Engineer: This site asks a binder to cover exposed hydrophobic side chains while satisfying the charges and backbone groups around them, across strands, loops and a helix. The target is dynein light chain from Paramecium, and the binder is a 90-residue minibinder.

Target sequence: MSFDKLQPVIKQIDMSDEMQREVIEVSRQAIDKSSTDQQIASYIKDELRAKYHGTWHCIVGRNFGSYVTHETKHYIYFYIGQLAIMLFKTG

Starting binder: EEFDYRAEGFEILMEDENAEITAYLKISDEPPDSPNHVGIFLDRQRDDEGELRFYLLVERGGRMTYTKFADEAEFAAAARAAVAEARAAQ

A model of the two together, with the target as the first chain:
Amino acid sequence: MSFDKLQPVIKQIDMSDEMQREVIEVSRQAIDKSSTDQQIASYIKDELRAKYHGTWHCIVGRNFGSYVTHETKHYIYFYIGQLAIMLFKTG
Amino acid sequence: EEFDYRAEGFEILMEDENAEITAYLKISDEPPDSPNHVGIFLDRQRDDEGELRFYLLVERGGRMTYTKFADEAEFAAAARAAVAEARAAQ
């Protein structure tokens, strides 16, 4: 059973539409290729670090979440299923 | 001295073979979307030269602020101080 479970639900976003699409695609690939939340986080971080400059922070889990605005750059907080992904750039 | 994340109360959310770590401690009992939510993320990452850098990230008052450290002892002291301050303010 996996029909619609990969539809993203975006809670907060501060990035271009193009970057949003790429982040969601990388996240789907990470979920498809990984067995654990830790592996998902590592995969996303490695991919974005390779494609973009700066320091990327990626938090993946099932029972966290927060409103984060002021001092971070390129920010997205979204769900795929019950998995929460928070991703942002510093520096 | 190496910071012992679990002994300091943090849950490790990600740890890899490159010594990179993400950890989290929820300070408040508030729901995550509450403006009164307080939490602390710790992130350890290698820079472009392969050197470890440490990030102390505090969620408070509907925002996240961060401080970057090159020195683990300074990071550890700051992380402990941030936890103590956040708990005292509850």
């Amino acid at each position: 059973m996996s029909f619609d479970k990969l539809q993203p639900v975006i809670k907060q976003i501060d990035m271009s539409d193009e970057m949003q699409r790429e982040v969601i695609e990388v996240s789907r690939q990470a979920i498809d290729k990984s067995s654990t939340d830790q592996q998902i986080a590592s995969y996303i971080k490695d991919e974005l670090r390779a494609k973009y400059h700066g320091t990327w922070h990626c938090i993946v889990g099932r029972n966290f979440g927060s409103y984060v605005t002021h001092e971070t750059k390129h920010y997205i907080y979204f769900y795929i299923g019950q998995l929460a992904i928070m991703l942002f750039k510093t520096g | 001295e190496e910071f012992d994340y679990r002994a300091e109360g943090f849950e490790i959310l990600m740890e890899d073979e490159n010594a990179e770590i993400t950890a989290y401690l929820k300070i408040s009992d508030e729901p995550p979307d509450s403006p009164n939510h307080v939490g602390i993320f710790l992130d350890r990452q290698r820079d472009d030269e392969g050197e470890l850098r440490f990030y102390l990230l505090v969620e408070r008052g509907g925002r996240m602020t961060y401080t970057k450290f090159a020195d683990e002892a300074e990071f550890a002291a700051a992380a402990r101080a941030a936890v103590a301050e956040a708990r005292a303010a509850q």

Analyst: The structures and binding outcomes alike come from computer models, and none is measured. Each variant is built on the best design so far, the incumbent, and compared with it.

Engineer: Where does the binder variant E20Y/T65Y stand relative to the starting design?

Analyst: Behind it in predicted binding. Binder E20, on strand 2, forms salt bridges with target K45 and R49, while binder T65, on strand 5, has no steady contact. The variant cannot be placed reliably, so its contacts are unknown. Losing the charge may matter, but the two substitutions are not separated.

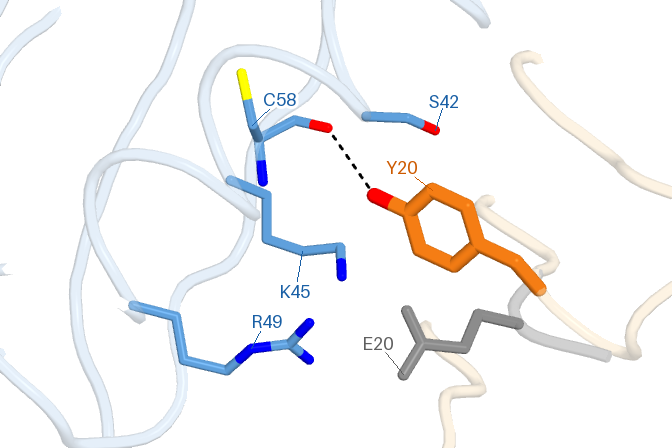
E20Y is shown with target S42, K45, R49 and C58, with the old side chain gray, the new one orange and target residues blue. The close-ups each come from a single predicted structure, whose polar contacts are dashed; the text counts only contacts that most of the models share.

Engineer: In the model, does T22I tighten or loosen the complex?

Analyst: It loosens the modelled complex. Binder T22, on strand 2, only grazes target C58 and I59. Isoleucine replaces a hydroxyl with nonpolar bulk, which could suit those neighbours, but no dependable pose emerges and the contacts do not explain the loss.

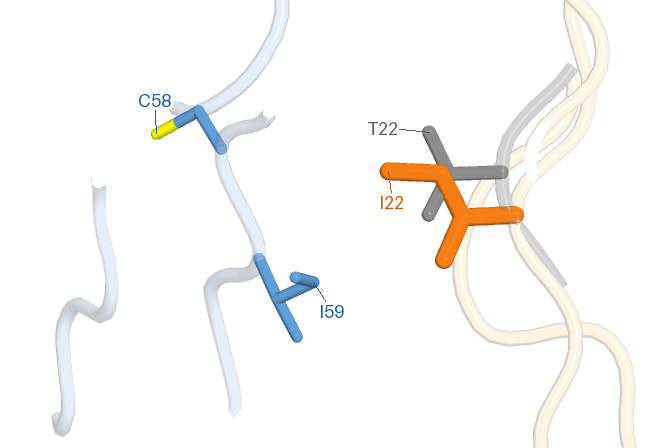
T22I is shown with target C58 and I59.

Engineer: After M64Y, does the binder attach better?

Analyst: No, it is predicted to attach less well. Binder M64, on strand 5, rests against target V68 and F88. Tyrosine's placement is uncertain, but a rigid ring with a polar tip may fit this hydrophobic patch less readily than flexible methionine.

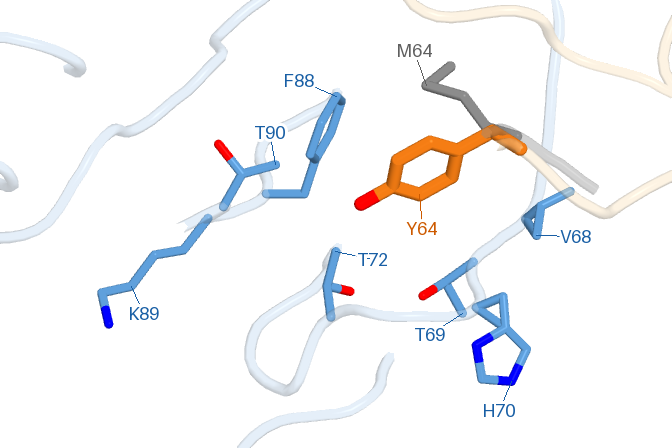
M64Y is shown with target V68, H70, F88 and neighbours.

Engineer: Is E20Y/P32A likely to make the binder stickier?

Analyst: No, it is predicted to be less sticky. Binder P32 is a loop residue that brushes target F64 through Y67, and alanine may loosen that loop. The acid at binder position 20 also goes. Without a trustworthy pose, either substitution could be responsible.

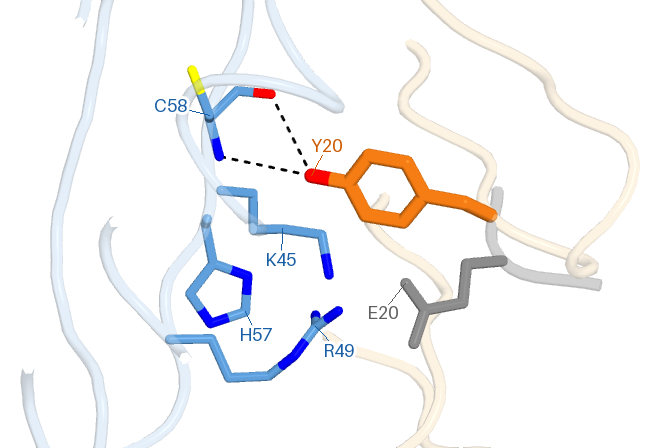
E20Y is shown with target K45, R49, H57 and C58.

Engineer: How does E20V change affinity?

Analyst: It lowers predicted affinity sharply. Valine is short and uncharged, so it cannot replace the salt bridges to target K45 and R49. The new geometry is unresolved, but this lone substitution suggests that those bridges matter.

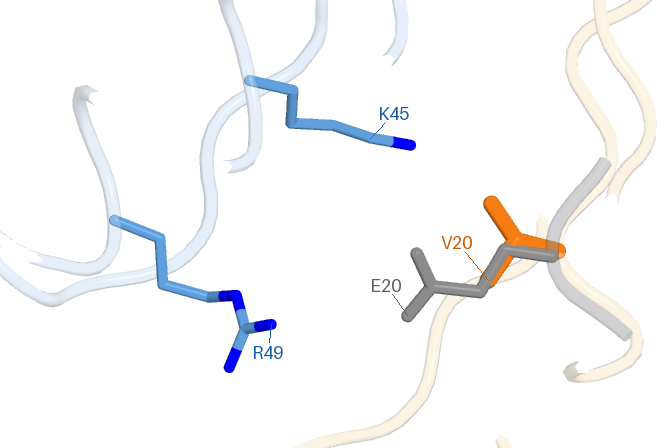
E20V is shown with target K45 and R49.

Engineer: Is binding impaired by D43Y/M64W?

Analyst: Yes, severely, in the prediction. Binder D43, on strand 3, lies against target H57 and hydrogen-bonds to it, while binder M64 covers target V68 and F88. Large rings might crowd either spot, though the model settles on no arrangement that would show this.

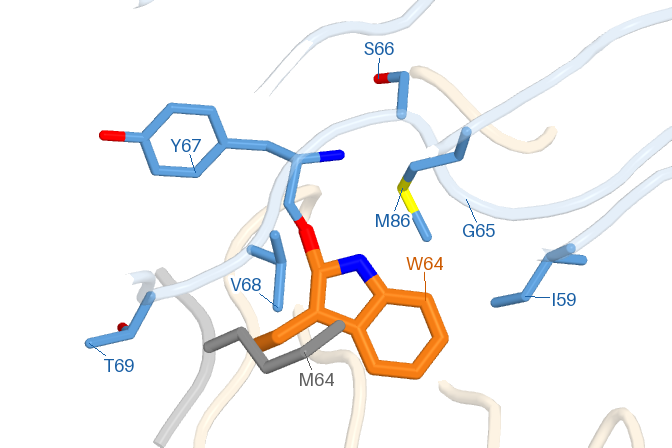
M64W is shown with target I59, G65 through T69, and M86.

Engineer: Where does M14S/M64F stand against the incumbent?

Analyst: Behind it, as computed. Binder M14, on strand 1, lies along target helix residues Q38, A41 and S42. Serine offers less packing surface there, and phenylalanine puts another ring at binder position 64. The pose is doubtful, and neither substitution can be singled out.

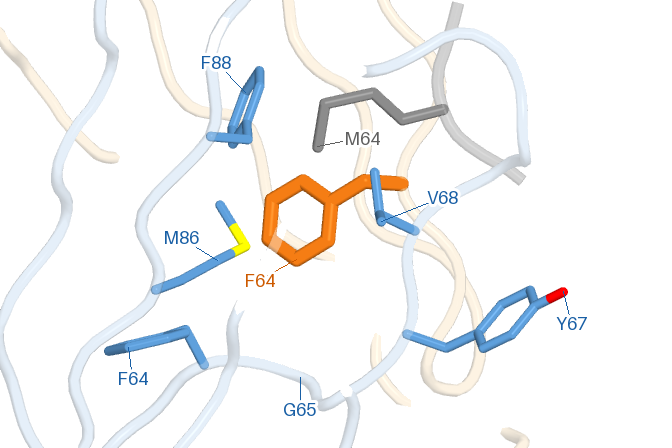
M64F is shown with target F64, V68, M86, F88 and neighbours.

Engineer: Does E20R tighten or loosen the modelled complex?

Analyst: It loosens the modelled complex greatly. Arginine puts a positive charge where glutamate pairs with target K45 and R49. Repulsion is a reasonable inference, although the variant has no reliable placement.

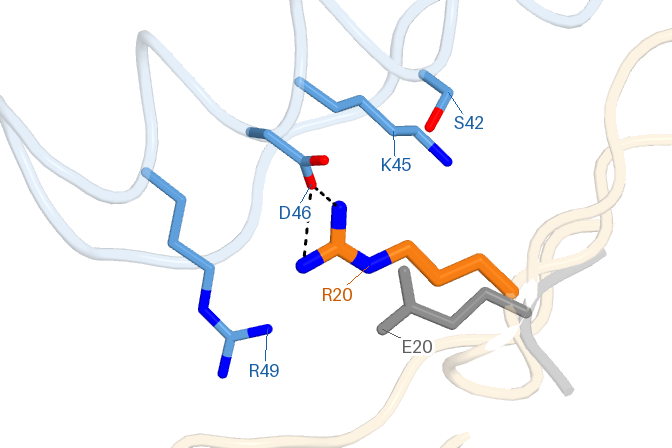
E20R is shown with target S42, K45, D46 and R49.

Engineer: Does the binder attach better after D43N?

Analyst: No, it is predicted to attach far less well. Asparagine is about the size of aspartate but replaces an acceptor oxygen with a donor group. That might upset the hydrogen bond to target H57, though the structure is too uncertain to tell.

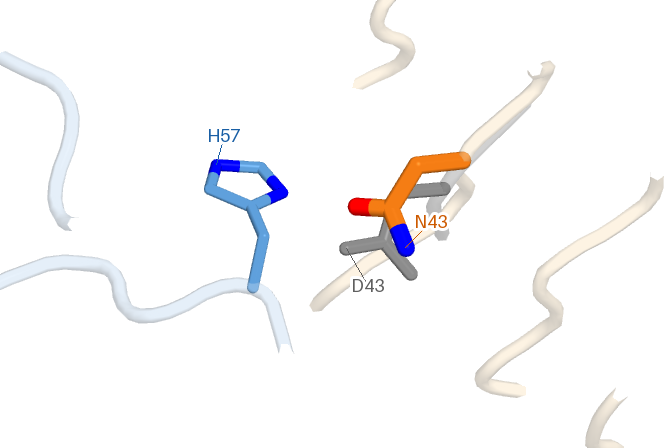
D43N is shown with target H57.

Engineer: Is E20W/L57A likely to make the binder stickier?

Analyst: No, it is expected to be much less sticky. Tryptophan cannot form the salt bridges of binder E20, and alanine trims binder L57, which sits on strand 4 against target F88. Either loss could contribute, and the new contacts cannot be established.

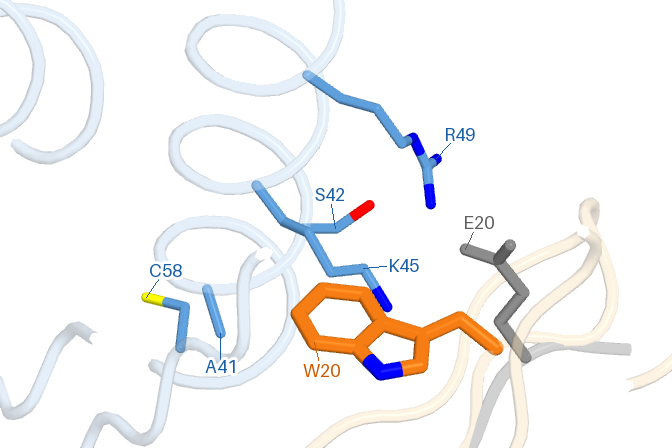
E20W, laid onto the earlier design's pose, is shown with target A41, S42, K45, R49 and C58.

Engineer: How does Q45R change affinity?

Analyst: Predicted affinity falls a long way. Binder Q45, on strand 3, hydrogen-bonds to the backbone of target W56. No convincing pose emerges with arginine, whose length or positive charge may be unwelcome near target K45 and R49.

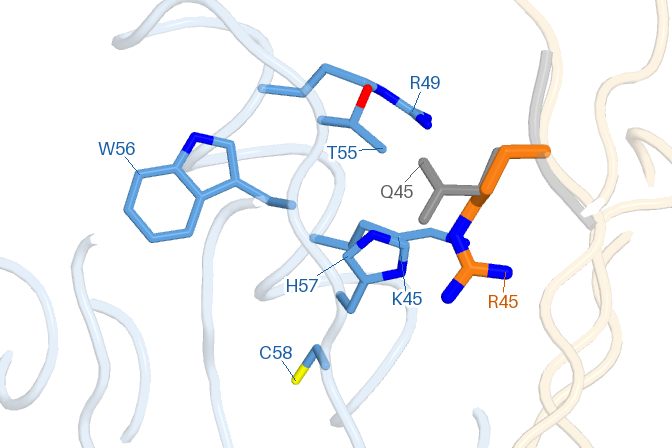
Q45R, laid onto the earlier design's pose, is shown with target K45, R49 and T55 through C58.

Engineer: Is binding impaired by D43H?

Analyst: Yes, predicted binding is badly impaired. A bulkier ring replaces the compact hydrogen-bond partner of target H57. It may not fit the same geometry, but its position is unresolved.

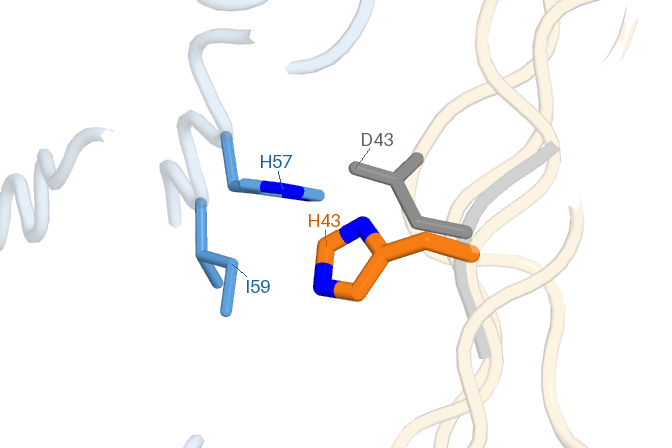
D43H is shown with target H57 and I59.

Engineer: Where does E20Q/D43T stand relative to the incumbent?

Analyst: Behind it in the prediction. Glutamine cannot form salt bridges with target K45 and R49, and branched threonine may meet target H57 differently from aspartate. The model gives no firm arrangement, and each substitution's share is unknown.

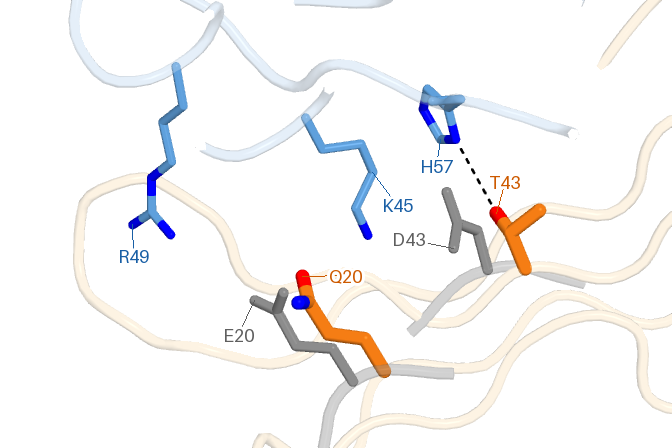
E20Q/D43T is shown with target K45, R49 and H57.

Engineer: Does Y55R/R63K tighten or loosen the complex?

Analyst: It greatly loosens the computed complex, so the starting design remains the incumbent. Binder Y55, on strand 4, lies against target T55 and H57, and binder R63, on strand 5, forms a salt bridge with target E71. Lysine keeps that charge with less reach, while arginine gives up tyrosine's aromatic face. Either could matter, and the pose is uncertain.

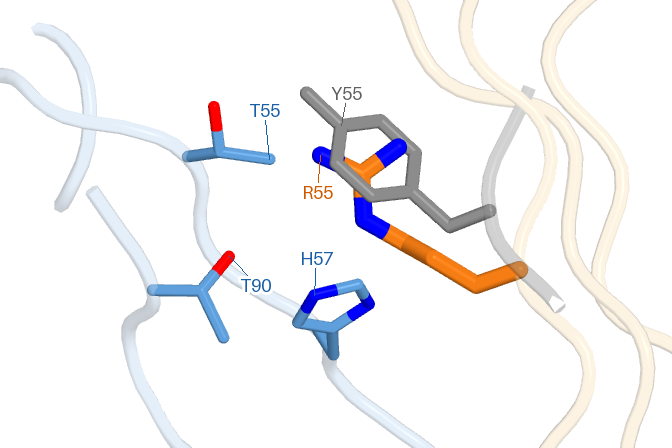
Y55R is shown with target T55, H57 and T90.

Engineer: After F41I, does the binder attach better?

Analyst: Yes, far better in the prediction, and this becomes the incumbent. Binder F41, on strand 3, touches target I59, F64 and M86, whereas isoleucine touches only I59. Elsewhere, binder Y24 gains a hydrogen bond to the target G65 backbone, binder D33 a salt bridge with target K11, and binder E59 contact with target V68. Binder M14 loses contact with target S42. The smaller hydrophobic side chain may let the surrounding surfaces settle together.

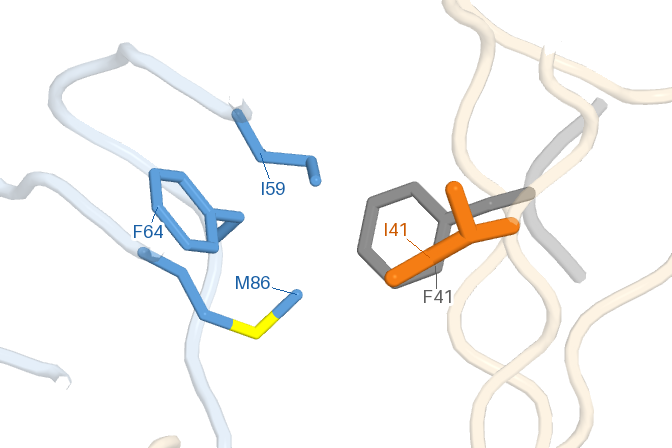
F41I is shown with target I59, F64 and M86.

Engineer: Is adding M14E/H37A likely to make the binder stickier?

Analyst: No, it is predicted to be much less sticky, and the pair is dropped. Binder E14 keeps contact with target A41, loses Q38, and gains a hydrogen bond to S42 and a salt bridge with K45. However, alanine removes the hydrogen bond from binder loop residue H37 to the target G65 backbone. Binder P35, E59 and G62 also lose contacts with target Y67, V68 and T69, respectively. Those losses may outweigh the new salt bridge, though neither substitution is isolated.

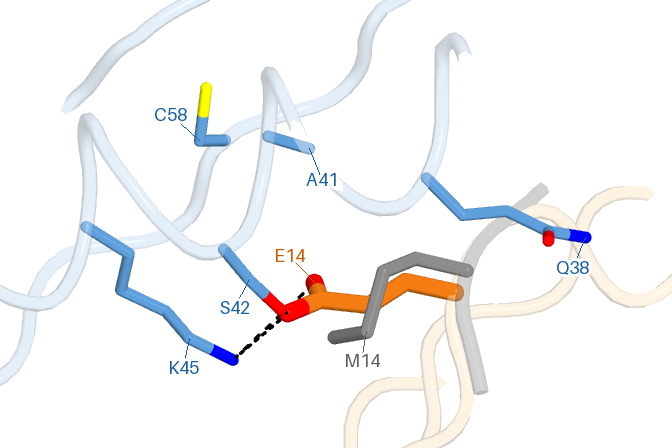
M14E is shown with target Q38, A41, S42, K45 and C58.

Engineer: How does D43S/E59Q change affinity?

Analyst: It raises predicted affinity, and both substitutions join F41I in the incumbent. Binder S43 keeps the packing and hydrogen bond with target H57, so a negative charge is not essential here. Binder Q59, on strand 4, keeps glutamate's hydrogen bonds to target S66 and the Y67 backbone, and its packing against S66 and V68.

The differences lie elsewhere. The binder I12 backbone gains a hydrogen bond to target Q38, and binder L13 meets target I59 and F64. Meanwhile, binder M14 loses target Q38, binder I41 loses target I59, and binder Q45 loses its bond to target W56. This suggests a small repositioning, which cannot be credited to either substitution alone.

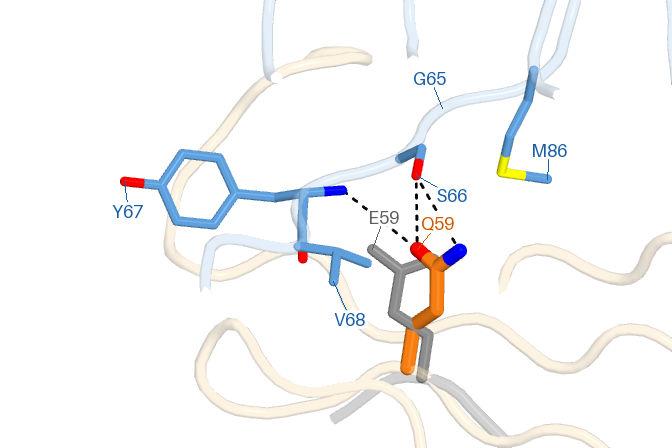
E59Q is shown with target G65 through V68 and M86.

Engineer: Is binding impaired by E15V?

Analyst: No, predicted binding is about the same, and the incumbent stays. Binder E15, on strand 1, has a backbone hydrogen bond to target Q38, whereas valine only skims that residue. Binder D33 gains packing against target K11, so the changes may offset each other.

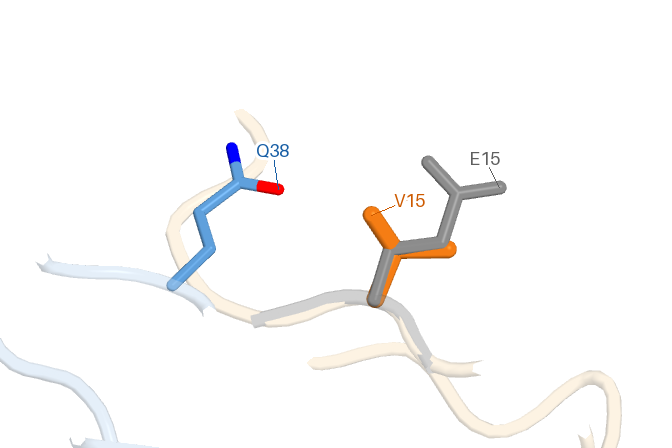
E15V is shown with target Q38.

Engineer: Where does E15V/Q45L stand against the incumbent?

Analyst: Ahead in predicted binding, so both substitutions are kept. Binder Q45 now touches only target T55, while leucine reaches target K45, T55 and H57. Binder V15 rests against target Q38, and binder S43 loses its packing with target H57 but retains the hydrogen bond. Since E15V alone is neutral, Q45L appears to supply the gain, at least alongside valine. Leucine plausibly suits the nonpolar parts of those target side chains.

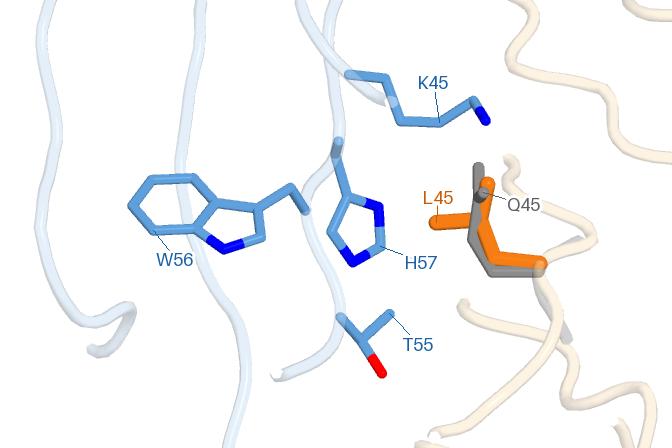
Q45L is shown with target K45, T55, W56 and H57.

Engineer: Which design is best overall?

Analyst: The one carrying E15V/F41I/D43S/Q45L/E59Q. It is predicted to bind far better than the start, and its interface is modelled with confidence.

Final binder: EEFDYRAEGFEILMVDENAEITAYLKISDEPPDSPNHVGIILSRLRDDEGELRFYLLVQRGGRMTYTKFADEAEFAAAARAAVAEARAAQ

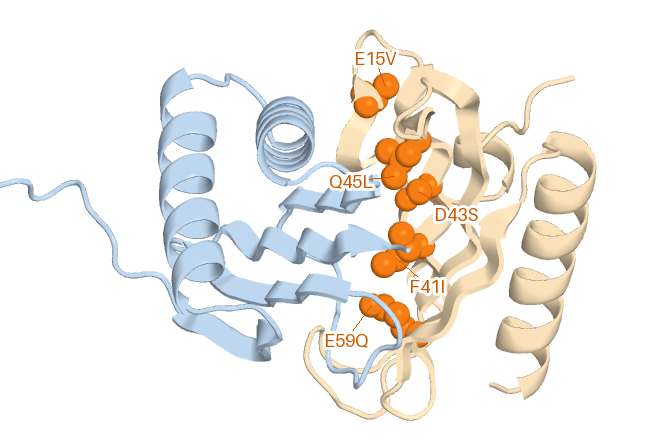
The whole final complex is shown with the target pale blue, the binder pale orange and side chains that differ from the start as orange spheres.

Engineer: What does this target want from a binder?

Analyst: The predictions favor aliphatic side chains of moderate size: isoleucine at binder position 41, finally against target M86, leucine at 45 against target K45, T55 and H57, and methionine at 64 against target V68 and F88. They also favor glutamate at binder position 20, facing target K45 and R49, and threonine over isoleucine at 22. Binder position 43 suits a compact hydrogen-bond partner for target H57, either aspartate or serine, the latter seen only with binder Q59.

Binder M14, Y55 and L57 add packing, and binder Y24, H37 and Q59 hydrogen-bond to the target G65 backbone, though no variant isolates their contributions. The predictions argue against removing or reversing the charge at binder position 20, aromatic rings at 64, asparagine or rings at 43, and arginine at 45.